# Side-chain replacements in a minibinder against a 2Fe-2S ferredoxin

The target was a 2Fe-2S ferredoxin from Pseudomonadota.

Target sequence: MTAIPYARVLFAGPDLGRGSFGELFRRQLIALRGEAALADIVDTGDGYDALWQRVQESPRPLLVIDLEVESSTQHLDWLRSELARLGAPEGLFVASPLGQFDSDPASVACALAERRELHLDCLEVPELPERHSWSCIPPHARRLLLCNGPRCTRRGALPLWKKLRETLKAAGKLECEGGVHITRTQCQFPCDSGPTASLYPEGEWYRIRDEAEVLRWVQERIVEERQVPELLMEP

Starting binder sequence: FGFLSVIDDEWILRVKTRRPEVVDLMRSQDVERYEEREGDWYSIELYFRDEEEAIRVAERVFDRMRELRR

Here is the predicted structure of the unmutated complex.
């Protein structure tokens, strides 16, 4: 067996240190890497400060396994950039499953830790601009809050979120002067007929259930500035 | 991959998989609420009111996923 020369491998993700999900992860991690591996879990459910501190305290070479549920190439670039900025970036690596494995989280993480060709050097991250749209309040005239709580997600809120962003962008209304700032929220109630969306400052609440209704809402409500009473929810 | 959470006293097992064997296993669970969406990946959610049942089903699904990796 060729040893991986990492002084430490950290397993970073939300809820890994707590709850029933964390228990299943921890049990399998013990089975795969032994009980000592529990000390290498970093729960990011409350944000990334714990990970930053842990990386600063860890010997190099260091591998951080990203187990963020909704990870992406952009998230991974951000993560590498942040890790490199902590100081002592030499010997600091990241890996993320990004759809490469189809198994339980602990098995995915352990398999990924042994695949050196998939580990990304934090020194090789593209430079991110110092000031970005994600570090500034986007210009907008309105905010649309789309429920992505579990029941709305069950009813397809994530594809609708993507379609809303695409449609607003195509109409020239996404996060611009006079446009719409959109974000996902936890459950806003009512959950019985979601996905639920609310528009402020107007205070209008909508049921937007499929792509056709997304297209209609954007065109009629945002582009043409007309009410769409068929989609409105009664207060 | 799989994720188990609880919201408003309802336990939720969420799985994204390309493997129809995992989909079939999740479809076979006798649960009150079930949602499935198909695309590049199957996205399946099982809802439970009982934590022990949610954990048992999650363990079964994860075991099956591990078997299929071999």
């Amino acid at each position: 067996m060729t040893a991986i020369p990492y002084a430490r491998v950290l397993f970073a993700g939300p809820d890994l240190g707590r709850g029933s999900f964390g228990e299943l992860f921890r049990r399998q991690l013990i089975a795969l890497r032994g009980e000592a591996a529990l000390a290498d879990i970093v729960d990011t459910g409350d944000g990334y400060d714990a990970l930053w501190q842990r990386v600063q305290e860890s010997p190099r070479p260091l591998l951080v396994i990203d187990l963020e549920v909704e990870s992406s190439t952009q998230h991974l670039d951000w993560l590498r950039s942040e890790l490199a900025r902590l100081g002592a970036p030499e010997g600091l690596f990241v890996a993320s499953p990004l759809g490469q494995f189809d198994s339980d989280p602990a098995s995915v993480a352990c398999a990924l830790a042994e695949r050196r060709e998939l580990h990304l050097d934090c020194l090789e991250v593209p430079e991110l601009p110092e000031r970005h749209s994600w570090s500034c309040i986007p210009p907008h005239a309105r905010r649309l809050l789309l429920c992505n709580g579990p029941r709305c997600t069950r009813r397809g809120a994530l594809p609708l979120w993507k379609k809303l962003r695409e449609t607003l962008k195509a109409a020239g209304k996404l996060e611009c002067e006079g446009g719409v700032h959109i974000t996902r929220t936890q459950c806003q109630f009512p959950c019985d007929s979601g996905p639920t969306a609310s528009l402020y400052p107007e205070g209008e609440w909508y049921r937007i259930r499929d792509e056709a209704e997304v297209l209609r809402w954007v065109q009629e409500r945002i582009v043409e500035e007309r009410q769409v009473p068929e989609l409105l929810m009664e207060p | 991959f799989g994720f188990l959470s609880v919201i408003d006293d309802e336990w939720i097992l969420r799985v994204k998989t390309r493997r129809p064997e995992v989909v079939d296993l999740m479809r076979s669970q006798d649960v009150e609420r079930y949602e499935e969406r198909e695309g590049d990946w199957y996205s399946i959610e099982l809802y439970f009111r009982d934590e022990e049942e949610a954990i048992r089903v999650a363990e079964r699904v994860f075991d099956r996923m591990r078997e299929l990796r071999r």

All structures and effects described here came from calculation, and none was measured in an experiment.

## Helix 2 and the sheet

Round 1 made E59->V in the binder's helix 2, and predicted binding was reduced. A negative side chain became a small, branched hydrophobic one. Neither version could be placed reliably on the target, so no contact explained the loss, and the starting design remained the running best.

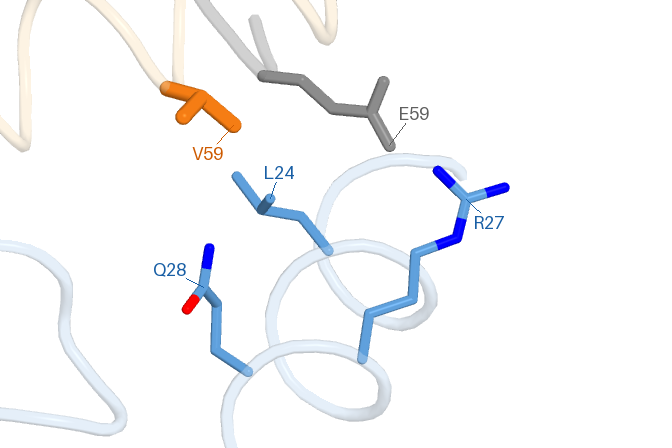
Binder E59->V near target L24, R27 and Q28, with the old side chain in gray, the new one in orange and target residues in blue. Each close-up shows one of several predicted models, with close polar atoms joined by dashes; the text counts only contacts that most of the models share.

Round 2 combined L4->V + F62->H, in strand 1 and helix 2, and left predicted binding essentially unchanged. Both positions lost hydrophobic bulk, but the docking stayed uncertain and the pair was dropped.

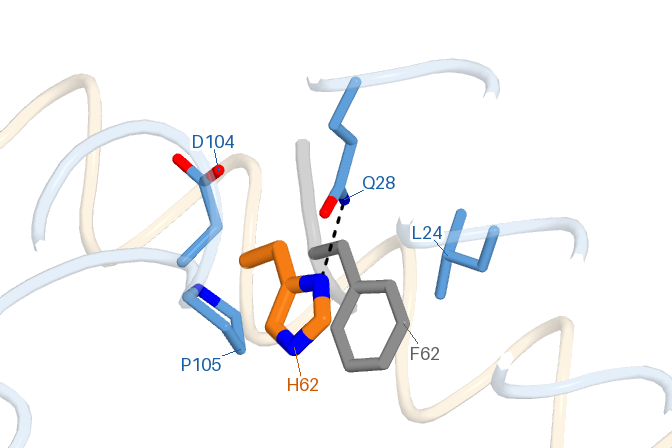
Binder F62->H with target L24, Q28, D104 and P105.

In round 3, Y34->W + M65->I was disfavored by the calculation. It enlarged a ring on strand 3 and put a branched side chain in helix 2. With no dependable complex, neither replacement could be singled out.

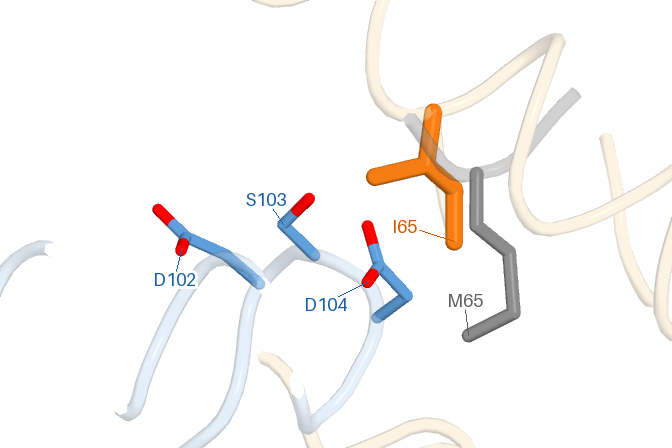
Binder M65->I beside target D102, S103 and D104.

R66->Y, in round 4, was expected to hurt. Helix 2 traded a flexible positive side chain for an aromatic ring, with no trustworthy contacts to show why that mattered.

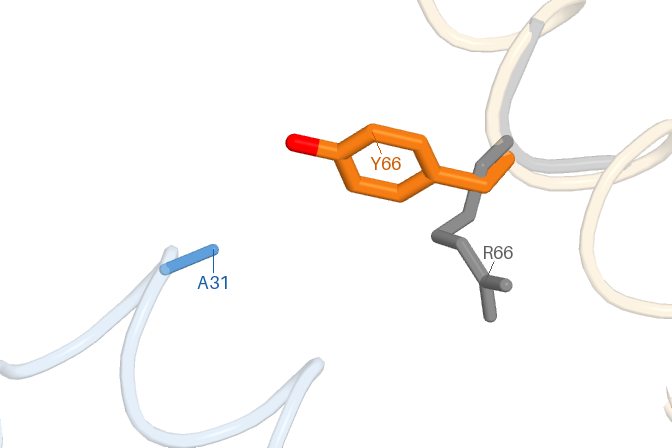
Binder R66->Y near target A31, with the old binder laid onto the new pose.

Round 5 tried E45->K, which made no real difference to predicted binding. Reversing this charge on strand 4 left the binder's placement unresolved, and the replacement was not kept.

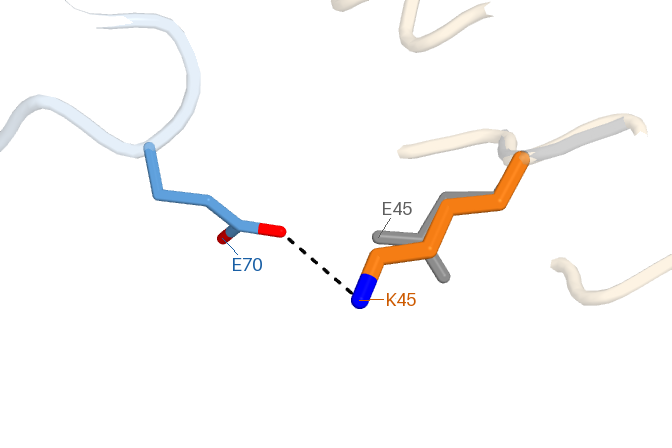
Binder E45->K near target E70, with the old binder superimposed on the new pose.

The round 6 variant, E35->W + E59->Y, was expected to be a weaker binder. Acidic residues in strand 3 and helix 2 became aromatic, again without a settled complex. The result echoed the loss of binder E59 in round 1, although W35 could also have been responsible.

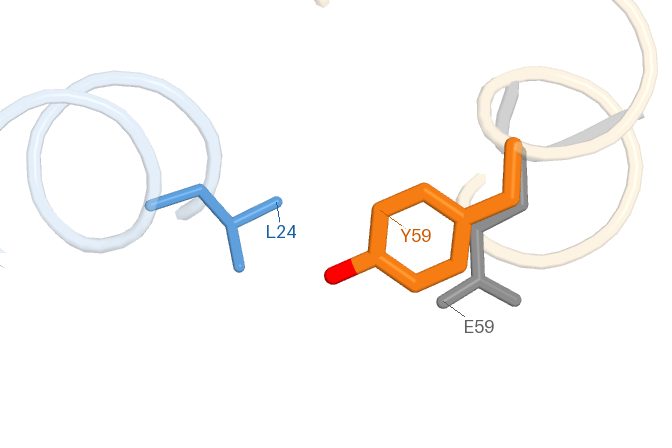
Binder E59->Y near target L24, with the old binder overlaid on the new pose.

## The strands, a loop and the ends of helix 2

Round 7 introduced R18->T, and predicted binding fell. This binder loop position lost both reach and positive charge, but the models were too uncertain to identify a lost partner.

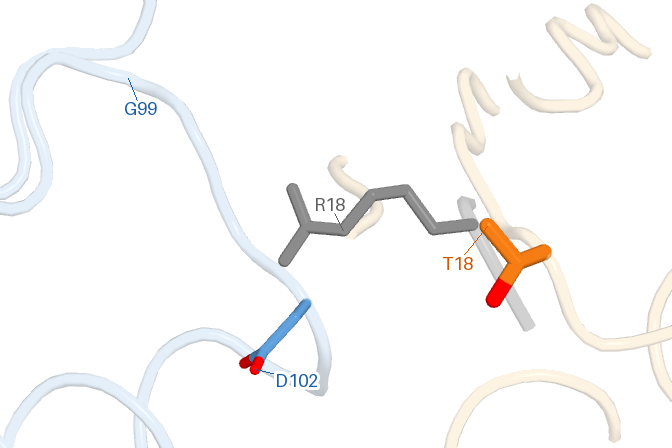
Binder R18->T beside target G99 and D102.

With S43->V in round 8, predicted binding stayed about level. Valine generally suits a strand, yet placing it in strand 4 brought no defined interface, and serine was retained.

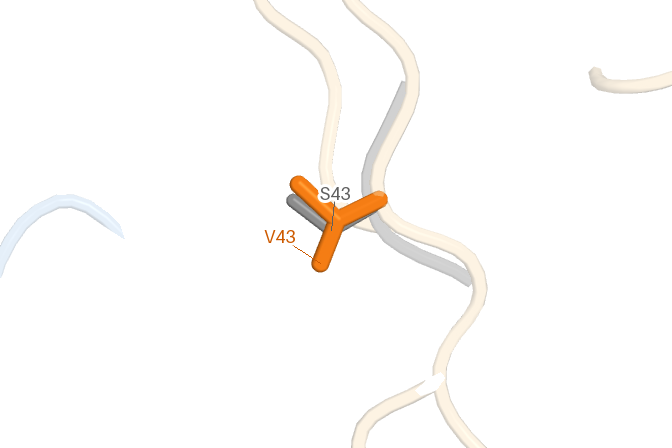
Binder S43->V, with the old binder laid onto the new pose and no target residue close enough to draw.

Round 9 tested R66->S, which the calculation disfavored. A small polar residue had now fared poorly at the same helix position as a large aromatic one. This suggested that arginine's charge or length mattered, though reliable contacts were lacking.

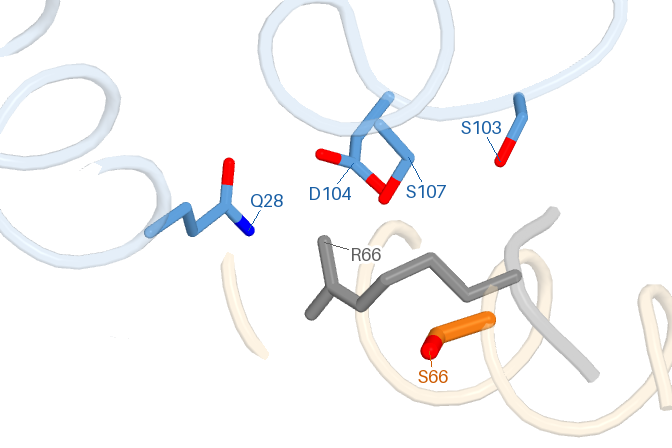
Binder R66->S among target Q28, S103, D104 and S107.

K16->Y followed in round 10 and was expected to weaken binding. Strand 2 exchanged a positive charge for a ring, and the uncertain docking offered no explanation.

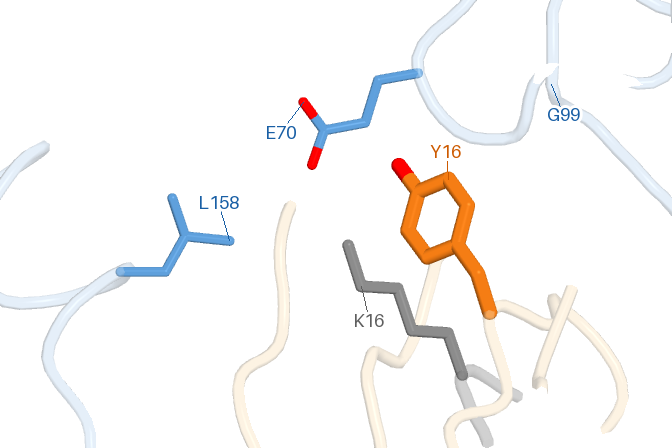
Binder K16->Y with target E70, G99 and L158.

Round 11 paired Y34->Q + E51->Y, and predicted binding was reduced. Strand 3 lost a ring while the start of helix 2 gained one. Their effects could not be separated or traced to contacts, and the starting design was still the running best.

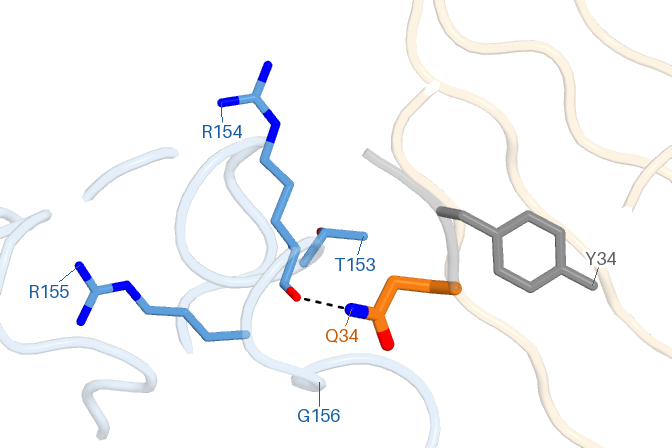
Binder Y34->Q near target T153, R154, R155 and G156, with the old binder laid onto the new pose.

Round 12 made R69->A, and predicted binding was greatly improved. The binder now took a defined position, although its A69, near the end of helix 2, made no lasting contact with the target. Alanine may have removed an obstructive side chain or steadied the helix. This variant became the running best.

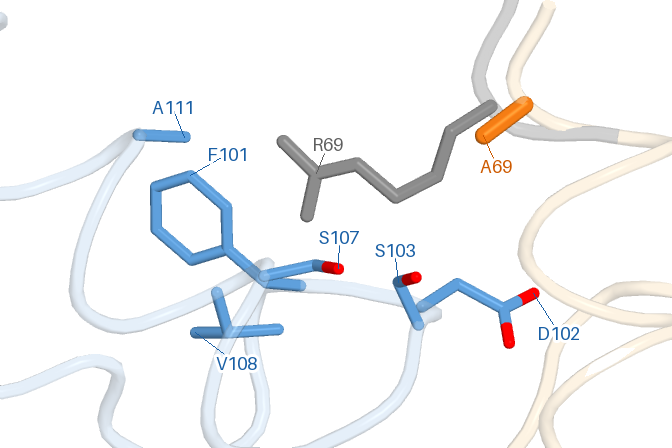
Binder R69->A with target F101, D102, S103, S107, V108 and A111.

## Strand 1 and the surface around target F21

F3->M, in round 13, was strongly favored by the calculation and was carried forward. Binder F3 had rested against target F21, whereas M3 reached target P14 and V69 as well. Binder F1 also settled against target L67, E68 and V69. Flexible methionine probably fitted this largely hydrophobic patch better than a rigid ring.

Elsewhere, binder R49 moved away from the like charge of target R151, while binder E10 and M65 lost their respective contacts with target P150 and D102.

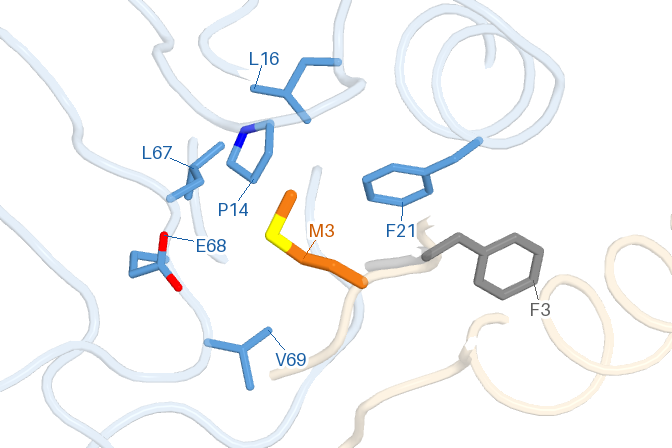
Binder F3->M among target P14, L16, F21, L67, E68 and V69, with the old binder laid onto the new pose.

Round 14 tried L4->F + S5->R, which was expected to give a much weaker binder. Binder L4 had leaned on target F21 and binder S5 had grazed target D15, but neither new side chain held a contact. Binder F1 left target L67, E68 and V69 for F101, and binder M65 returned to target D102. The added bulk may have displaced the strand, and the pair was discarded.

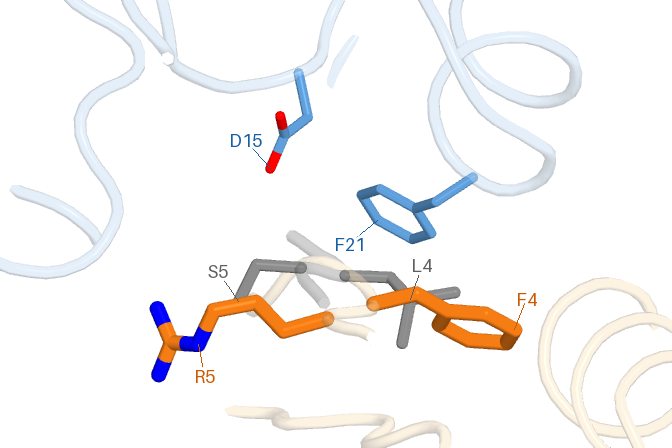
Binder L4->F + S5->R beside target D15 and F21.

In round 15, V6->E left predicted binding about the same and was not adopted. Binder V6 had only brushed target D15, and the glutamate found no steady partner. Binder F1 lost its contact with target E68, apparently at little cost.

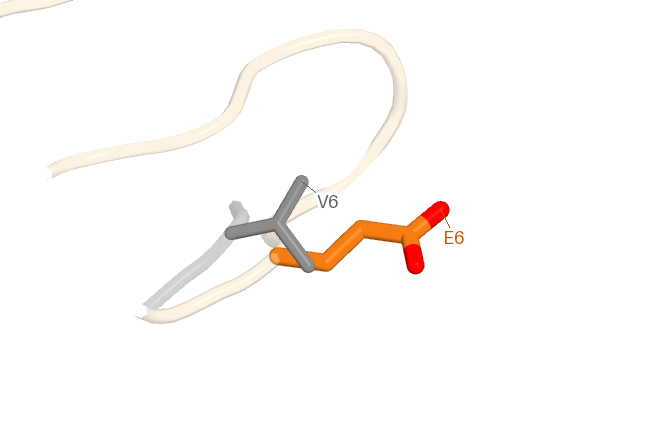
Binder V6->E, with no target residue near enough to draw.

## Strand 3

Round 16 made E38->D, to which the calculation was largely indifferent. The side chain shortened but kept its charge, and neither form consistently touched the target, which probably explained the result. The running best stayed as it was.

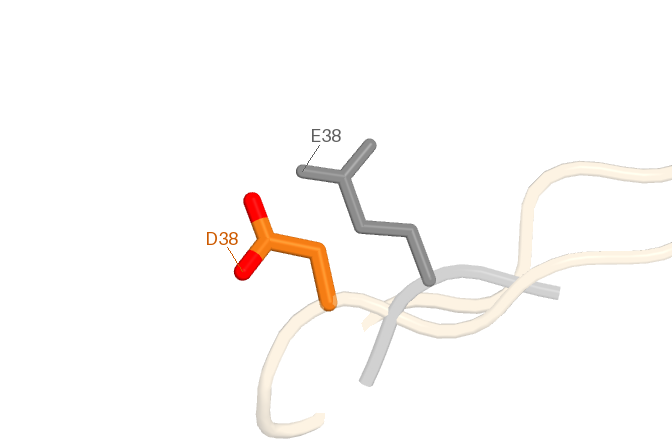
Binder E38->D, with no target residue within drawing range.

Y34->F, in round 17, sharply reduced predicted binding and was set aside. Binder Y34 had lain against target P159, whereas phenylalanine held no contact. Only a hydroxyl was removed, yet binder F1 lost target L67 and E68, and binder M3 lost target F21. Binder I55 met target F21 instead, and binder M65 met target D102. The hydroxyl may have helped orient the whole binder, although no hydrogen bond from it was identified.

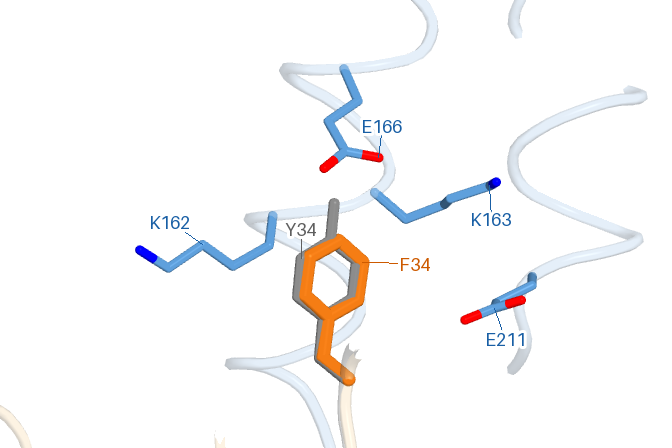
Binder Y34->F near target K162, K163, E166 and E211, with the old binder laid onto the new pose.

## The edge around target D15 and S20

Round 18 combined V6->E + I55->A, which improved predicted binding and was kept. Where binder V6 had skimmed target D15, E6 formed a backbone hydrogen bond to it. In helix 2, binder I55 had pressed against target S20, while A55 only lightly met target S20 and L24. Binder E51 gained a hydrogen bond to the backbone of target S20, and binder M3 added a contact with target E68.

Since V6->E alone had been neutral, the gain appeared to need I55->A, either by itself or together with E6. The smaller side chain may have let the helix sit closer.

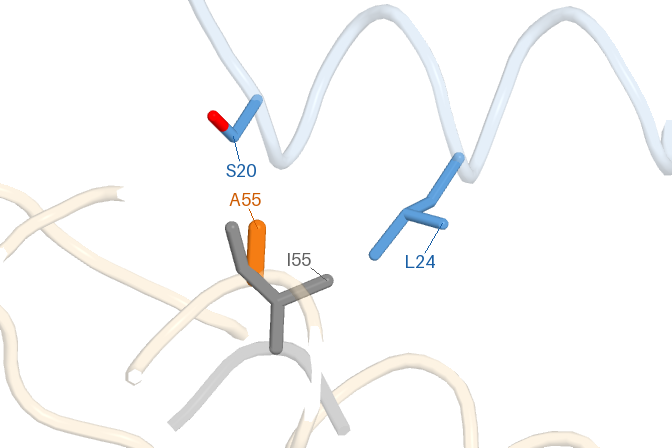
Binder I55->A beside target S20 and L24.

## The whole interface

The best design overall carried F3->M + V6->E + I55->A + R69->A. Its interface was modelled with confidence, and it was expected to be a far stronger binder than the start.

Final binder sequence: FGMLSEIDDEWILRVKTRRPEVVDLMRSQDVERYEEREGDWYSIELYFRDEEEAARVAERVFDRMRELAR

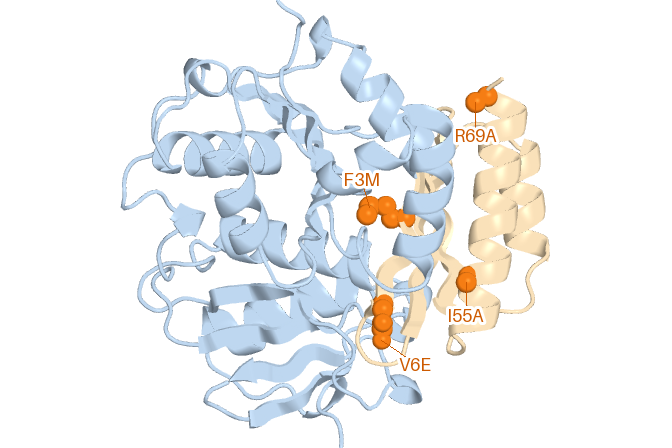
The final complex, with the target in pale blue, the binder in pale orange and side chains that differ from the start as orange spheres.

The predictions favored a hydrophobic strand 1 against target P14, F21, L67 and V69, supplied by binder F1, a flexible M3 and L4. Binder F1 also reached target P97, P105 and V108 and paired its backbone with target F101. Other aromatic residues extended the packing: binder F62 lay on target F21, L24 and P105, binder W41 on target Q100 to D102, and binder Y34 on target T153. At binder position 34, tyrosine was much preferred to phenylalanine.

Around this core, the models favored complementary charges. Binder R14, K16, R19 and R66 formed salt bridges with target E68, E70, D102 and D104, respectively, and binder E59 paired with target R27. Binder R18 made a backbone hydrogen bond to target D102, and binder E51 bonded to target S20. In hindsight, these contacts may explain the losses on replacing binder K16, E59 and R66, although those rounds lacked a reliable complex.

The predictions therefore favored keeping the charged residues at binder positions 16, 18, 59 and 66 and the tyrosine at 34, with methionine at 3 and small alanines at 69 and, alongside E6, at 55. They argued against a rigid phenylalanine at 3, enlarging 4 and 5 together, and a long arginine at 69.